Biochemist: What is the target, and where does the antibody sit on it?

Structural biologist: It is a carrier domain-containing protein from Streptomyces sp. CB02959, possibly just one domain of it. The site is largely helical and hydrophobic, with some acidic residues. All structures and binding changes here are computed predictions, not laboratory measurements.

Biochemist: The target sequence is: MNSVEDLCGVIGGKITWGRGEDPQQLTADTPLLEMGLLDSLAIMEIISALANEHDVELPDTEVVAANFRTPKALWAVIEGLSAGARK

The starting antibody Fv, numbered sequentially along each chain, is: VH: QVQLVQSGGEVKKPGASVKVSCKASGYTFSLHALSWVRQAPGQGLEWMGWINAFFGKPNYEQKFQGRVTMTTDTSTGTAYMELRSLTSDDTAVYYCARVLPNFNLKDVPHAMDVWGQGTTVTVSS VL: DIQLTQSPDSLAVSLGERATINCKSSQSLFSSNSKKNNLAWYQQKPGQPPKLLIYWASTRASGVPDRFSGSGSGTDFTLTISSLQAEDVAVYYCQQSLSNPVTFGGGTKVDIK

Predicted starting complex, target first:
Amino acid sequence: MNSVEDLCGVIGGKITWGRGEDPQQLTADTPLLEMGLLDSLAIMEIISALANEHDVELPDTEVVAANFRTPKALWAVIEGLSAGARK
Amino acid sequence: QVQLVQSGGEVKKPGASVKVSCKASGYTFSLHALSWVRQAPGQGLEWMGWINAFFGKPNYEQKFQGRVTMTTDTSTGTAYMELRSLTSDDTAVYYCARVLPNFNLKDVPHAMDVWGQGTTVTVSS
Amino acid sequence: DIQLTQSPDSLAVSLGERATINCKSSQSLFSSNSKKNNLAWYQQKPGQPPKLLIYWASTRASGVPDRFSGSGSGTDFTLTISSLQAEDVAVYYCQQSLSNPVTFGGGTKVDIK
Repeated sequence: MNSVEDLCGVIGGKITWGRGEDPQQLTADTPLLEMGLLDSLAIMEIISALANEHDVELPDTEVVAANFRTPKALWAVIEGLSAGARK
Repeated sequence: QVQLVQSGGEVKKPGASVKVSCKASGYTFSLHALSWVRQAPGQGLEWMGWINAFFGKPNYEQKFQGRVTMTTDTSTGTAYMELRSLTSDDTAVYYCARVLPNFNLKDVPHAMDVWGQGTTVTVSS
Repeated sequence: DIQLTQSPDSLAVSLGERATINCKSSQSLFSSNSKKNNLAWYQQKPGQPPKLLIYWASTRASGVPDRFSGSGSGTDFTLTISSLQAEDVAVYYCQQSLSNPVTFGGGTKVDIK
């Protein structure tokens, strides 16, 4: 996982778009929660994909609204894990 | 194994407050709402409110509005319910209960699949 | 507020016989969004917390024996224990979660005759 754009790809693959809505490309600033794009299942699938496909272990304590508000917010947490998880 | 463990029983005088804790384990805490339900001796179940753990947003039953505060601490996976201005009518067993998952994080409560062991609060002079 | 009325208040049933508990709602519990009836059933034994048996009127919770079944729709719901066992002696509650505030029925005590 090397960029917020990579994270947008992971998130975009797990969200459920409403009926009659066209899937849109996510950006770092997409207001995921405000737009109602995330539910419990989507969040669980994002977490699983990060762990299994991208070797990113998101602590349960970081699974909070502030960190899922936008892809940029979640990316900041992921960057913090890399900086703290030396060696 | 999903588990809710509550703080121990308490004896209070009228006018005091009580704060009951509910420590969750075995699941991702923020992805389930928690309800608080009480049961007076020999009586049925009374819903007090619930807290959306993801947003930290409570919803209180009108009877308790202004007297109850429900909070969460996601760093410890613990929910709290504080009831103020206690009277003898508040003598009850207080339960926390995990709400079944809902596909909408903003949505209303569902059934309650895991219950804490209960905390007995006795209010007497 | 949605009121739930359980009947009977208590019943005594011989071991191995069928127990039937009714719950009537003051308004329909059907949600057009979920296509489900938002009614649950709980079992509570003395000194224990409630245990979820049934949700969505008829869906059995994990680990609940097949002898427990839920039925009904709209305003009228039934919990059936097809062959009562000694460990089924308890108080049973219905609960609606269609709208806030969440409300419970008054309970039905089941005993062995």

What does heavy T28I do?

Structural biologist: It is predicted to strengthen binding and becomes the incumbent, our best design so far. In CDR-H1, heavy Thr28 rests against target Asp60 and Val63, while isoleucine touches only Val63. A wholly nonpolar side chain plausibly suits that valine better.

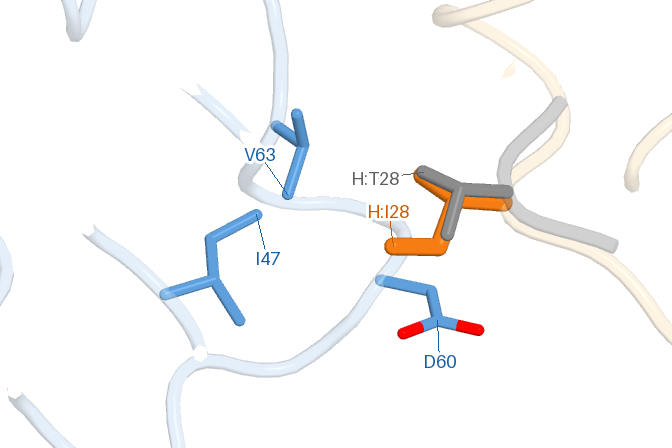
Heavy T28I, with the old side chain gray, the new one orange, and target Ile47, Asp60 and Val63 blue. The close-ups each come from a single predicted structure, whose polar contacts are dashed; only those that persist from model to model count as bonds in the text.

Biochemist: And heavy P101E, in CDR-H3?

Structural biologist: Predicted binding is about the same, so the incumbent stays. Neither residue holds a steady contact with the target. Elsewhere, heavy Phe55 loses its contact with target Leu33, at no evident cost.

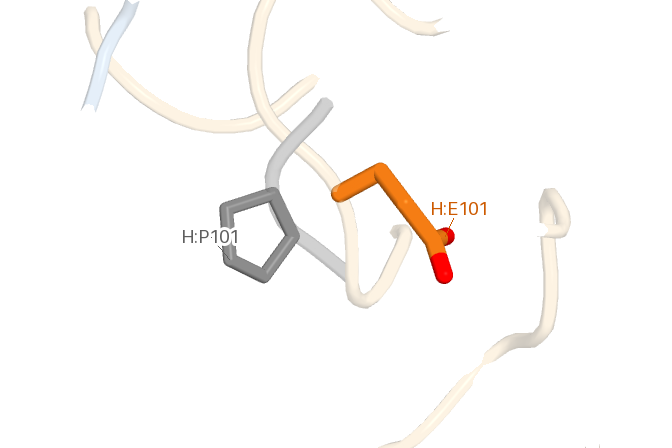
Heavy P101E, with no target residue close enough to draw.

Biochemist: What about heavy H32R+A33P+P101E?

Structural biologist: A predicted gain, and the new incumbent. None of these positions steadily touches the target before or after, but heavy Ile28 now reaches target Met44. The neighboring replacements may reshape CDR-H1, although no single one can take the credit.

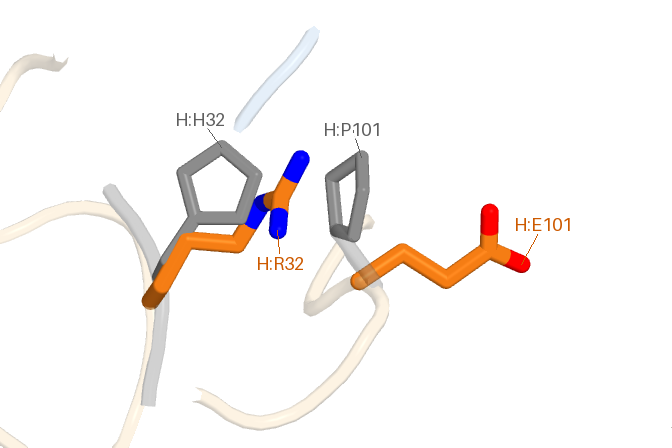
Heavy P101E and H32R, with no target residue in drawing range.

Biochemist: How does heavy L31I+F54L+F103Y fare?

Structural biologist: It is predicted to weaken binding greatly and is dropped. In the incumbent, heavy Leu31 lies against target Ile43, Met44 and Val63. Heavy Phe54, in CDR-H2, nestles among target Leu33, Ile43, Val63, Val64, Ala65 and Phe68. Backbone hydrogen bonds join it to target Ala65, and heavy Phe103 to target Ser40. The variant cannot be placed reliably, so disrupted hydrophobic packing is only an inference.

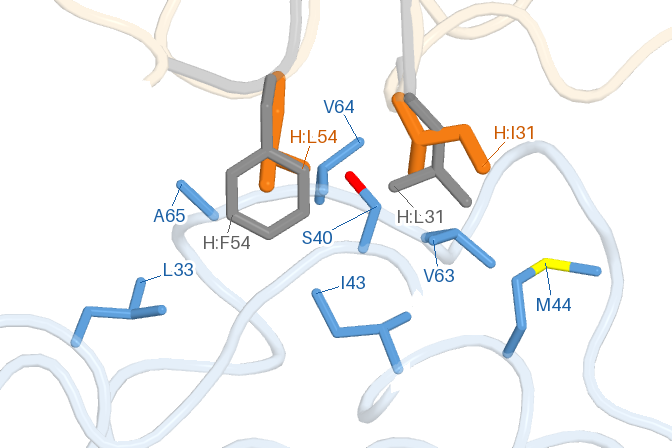
Heavy F54L and L31I laid onto the earlier pose, with target residues including Ile43, Met44 and Val63.

Biochemist: And heavy P58T?

Structural biologist: It is predicted to boost binding and is carried forward. Neither residue at this CDR-H2 position has a steady target contact, and heavy Thr74 loses its packing against target Val64. The contacts don't explain the gain.

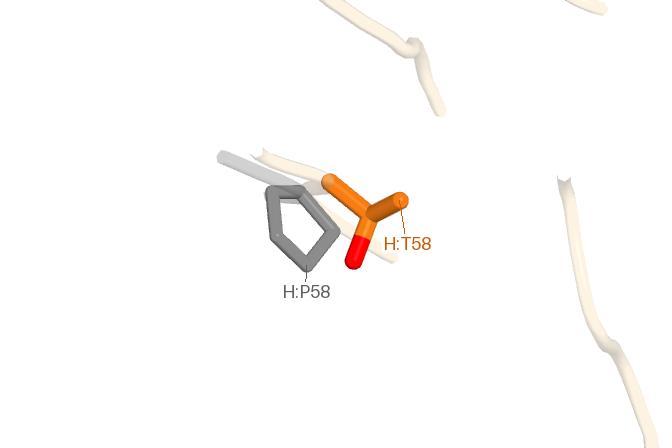
Heavy P58T, with no target residue near enough to show.

Biochemist: What happens with heavy L31F+F54L+F103L+L105V?

Structural biologist: A large predicted loss, so the incumbent stands. Beforehand, heavy Phe103 only grazes target Ser40 and heavy Leu105 has no steady contact, which points suspicion at heavy Leu31 and Phe54 on the hydrophobic patch. A new ring at position 31 doesn't rescue this combination, and no dependable bound arrangement emerges.

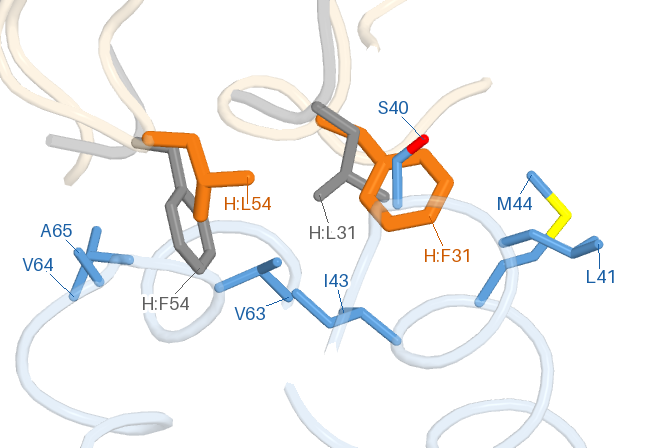
Heavy F54L and L31F, with target residues including Ile43, Met44 and Val63.

Biochemist: What about heavy F54I alone?

Structural biologist: It is predicted to diminish binding sharply and is discarded. With this replacement alone, the antibody's position on the target becomes uncertain. Isoleucine is hydrophobic too, but smaller and branched near the backbone. It probably cannot span the patch from target Leu33 to Phe68 as the flat ring does.

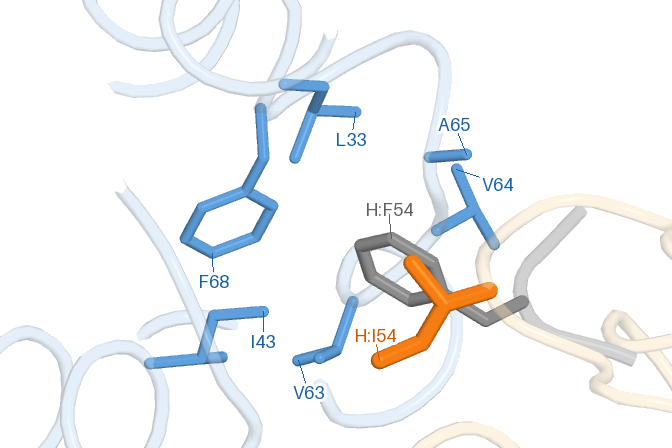
Heavy F54I, with target Leu33, Ile43, Val63, Val64, Ala65 and Phe68.

Biochemist: And heavy I28V+F54L+N102D+L105N?

Structural biologist: A large predicted loss, and it isn't kept. In this incumbent, heavy Ile28 meets target Asp60 and Val63, heavy Asn102 brushes target Ser40, and heavy Leu105 has no steady partner. The variant has no trustworthy placement. Losing the heavy Phe54 ring could suffice, though the other replacements may contribute.

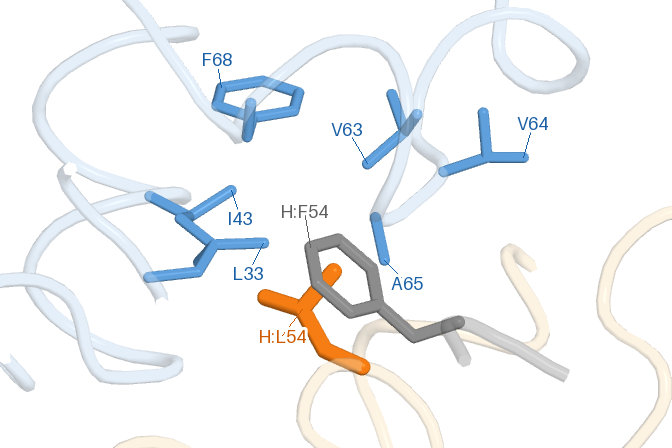
Heavy F54L, with target residues including Leu33, Ile43 and Phe68.

Biochemist: How about heavy I28V+F54N+F55G+F103H?

Structural biologist: It is predicted to weaken binding severely, leaving the incumbent in place. Polar asparagine replaces the ring on the hydrophobic patch, while glycine removes the heavy Phe55 side chain that leans on target Ala65. That presumably strips away much of CDR-H2's packing, but the modelled complex is too uncertain to show it.

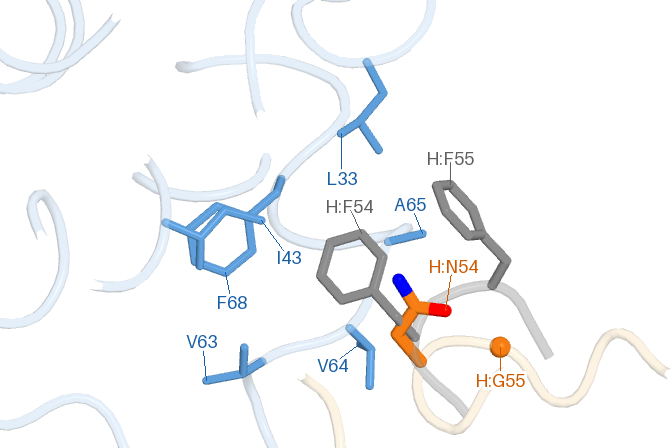
Heavy F54N and F55G laid onto the earlier pose, with target residues including Leu33, Ala65 and Phe68.

Biochemist: What does heavy G56D+N102S+K106E with light S99E do?

Structural biologist: It is predicted to strengthen binding and becomes the incumbent. Heavy Ser102 lightly touches target Asp39 and Ser40, where asparagine brushes only Ser40. The other positions lack steady contacts before and after. The antibody becomes more negative, but the contacts don't explain the gain or single out a replacement.

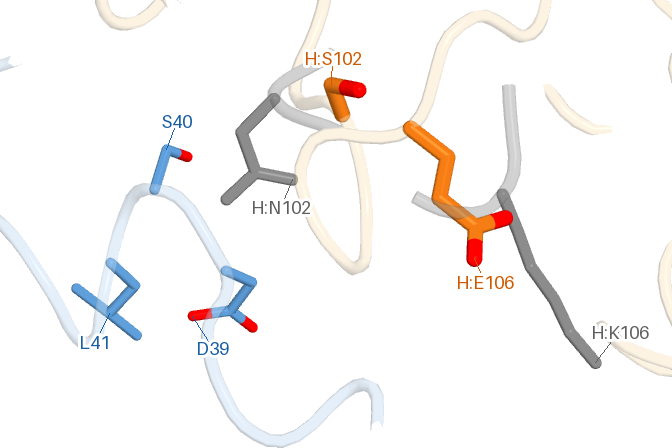
Heavy N102S and K106E, with target Asp39, Ser40 and Leu41.

Biochemist: And heavy F103G?

Structural biologist: Predicted binding is essentially unchanged, so phenylalanine stays. Either residue just grazes target Asp39, and in the variant heavy Glu101 gains a hydrogen bond to target Ser40. This ring may contribute little, or the new bond may offset its removal.

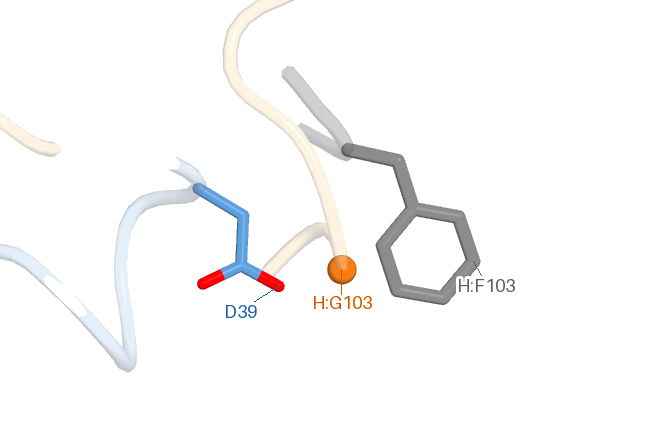
Heavy F103G, with target Asp39.

Biochemist: What about heavy S30V+L31T+F54L?

Structural biologist: It is predicted to diminish binding greatly and is set aside. Heavy Ser30 hydrogen-bonds to the backbone of target Val63, which valine's side chain cannot do. Threonine offers target Ile43 and Met44 less nonpolar surface, and the heavy Phe54 ring is gone. Any of these could matter, and there is no reliable complex to inspect.

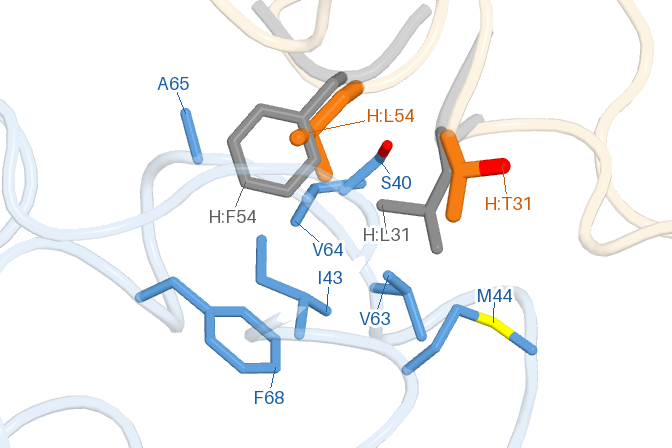
Heavy F54L and L31T laid onto the earlier pose, with target residues including Ile43, Met44 and Val63.

Biochemist: How does heavy N104S fare?

Structural biologist: It is predicted to be neutral, and the incumbent stays. Neither polar side chain at this CDR-H3 position steadily engages the target.

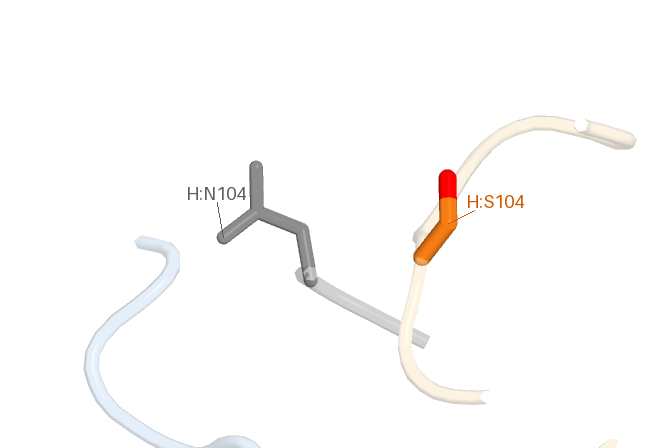
Heavy N104S, with the old binder laid onto the new pose and no target residue close enough to draw.

Biochemist: And light N38Y?

Structural biologist: No appreciable predicted change, so it isn't adopted. Tyrosine adds bulk to CDR-L1 but, like asparagine, finds no lasting target contact.

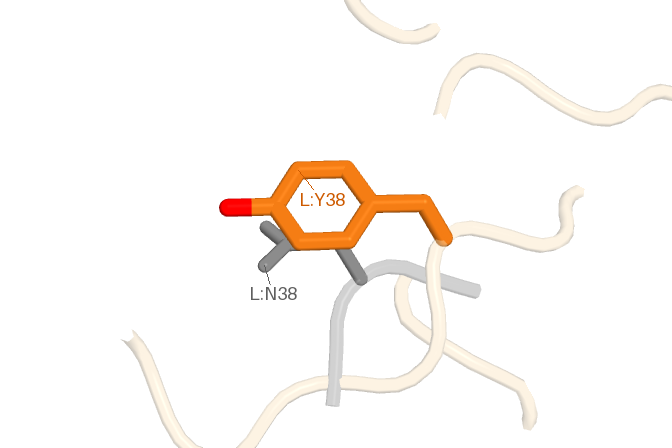
Light N38Y, with no target residue in drawing range.

Biochemist: What about light K35Q?

Structural biologist: Predicted binding holds level, and lysine stays. Neither residue steadily contacts the target, so this CDR-L1 charge seems to matter little.

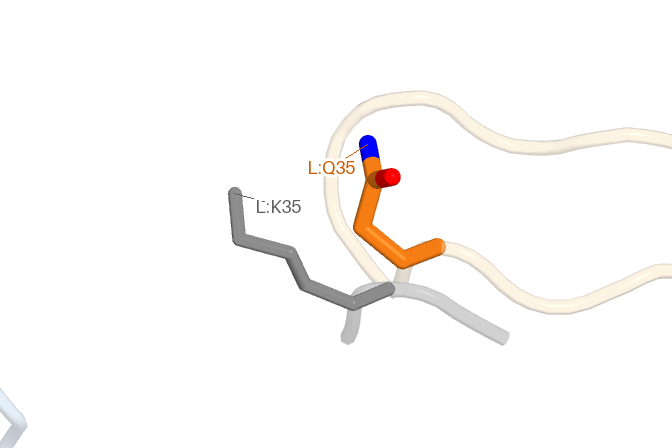
Light K35Q, with no target residue near enough to show.

Biochemist: And light S34N?

Structural biologist: It is predicted to leave binding much as it is, so the incumbent remains. Serine and asparagine both sit outside the interface here in CDR-L1.

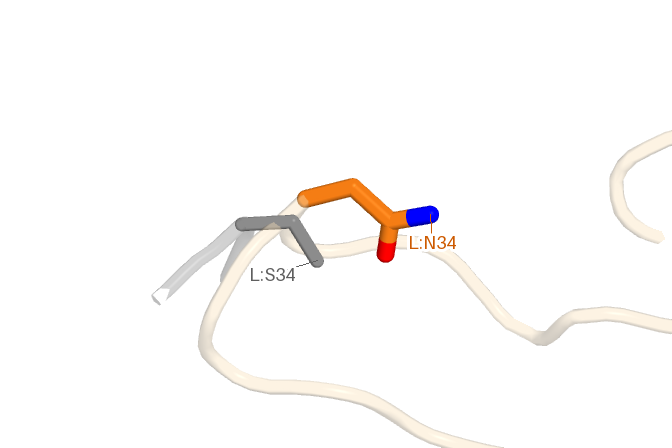
Light S34N, with no target residue close enough to draw.

Biochemist: Which design comes out best overall?

Structural biologist: The one carrying heavy T28I+H32R+A33P+G56D+P58T+P101E+N102S+K106E and light S99E. It shows a large predicted gain over the start, with a confidently modelled interface.

Its sequence is: VH: QVQLVQSGGEVKKPGASVKVSCKASGYIFSLRPLSWVRQAPGQGLEWMGWINAFFDKTNYEQKFQGRVTMTTDTSTGTAYMELRSLTSDDTAVYYCARVLESFNLEDVPHAMDVWGQGTTVTVSS VL: DIQLTQSPDSLAVSLGERATINCKSSQSLFSSNSKKNNLAWYQQKPGQPPKLLIYWASTRASGVPDRFSGSGSGTDFTLTISSLQAEDVAVYYCQQSLENPVTFGGGTKVDIK

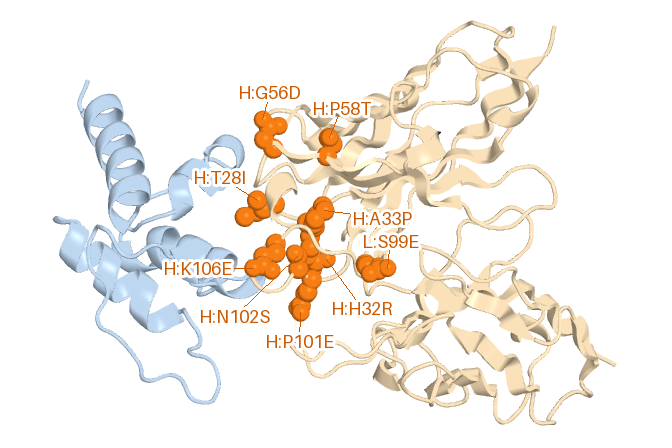
The whole final complex, with the target pale blue, the binder pale orange and side chains that differ from the start as orange spheres.

Biochemist: So what does this target want from a binder?

Structural biologist: The predictions favor phenylalanine at heavy position 54, covering target Leu33, Ile43, Val63, Val64, Ala65 and Phe68, with a backbone hydrogen bond to Ala65. Nonpolar side chains surround it: heavy Ile28 on target Asp60 and Val63, heavy Leu31 on target Ile43, Met44 and Val63, and heavy Phe55 on target Ala65. Small, polar heavy Ser30 bonds to the target Val63 backbone. Heavy Leu105 ends up against target Asp39, Ser40 and Ile43, though its contacts come and go. Of these positions, only 28 and 54 are tested alone.

The predictions argue against giving up heavy Phe54: isoleucine alone brings a large predicted loss, as does every combination containing leucine or asparagine there. Single replacements in CDR-L1 make little difference, yet some predicted gains come from variants altering loop positions with no steady target contact, so those deserve exploring while the hydrophobic center stays intact.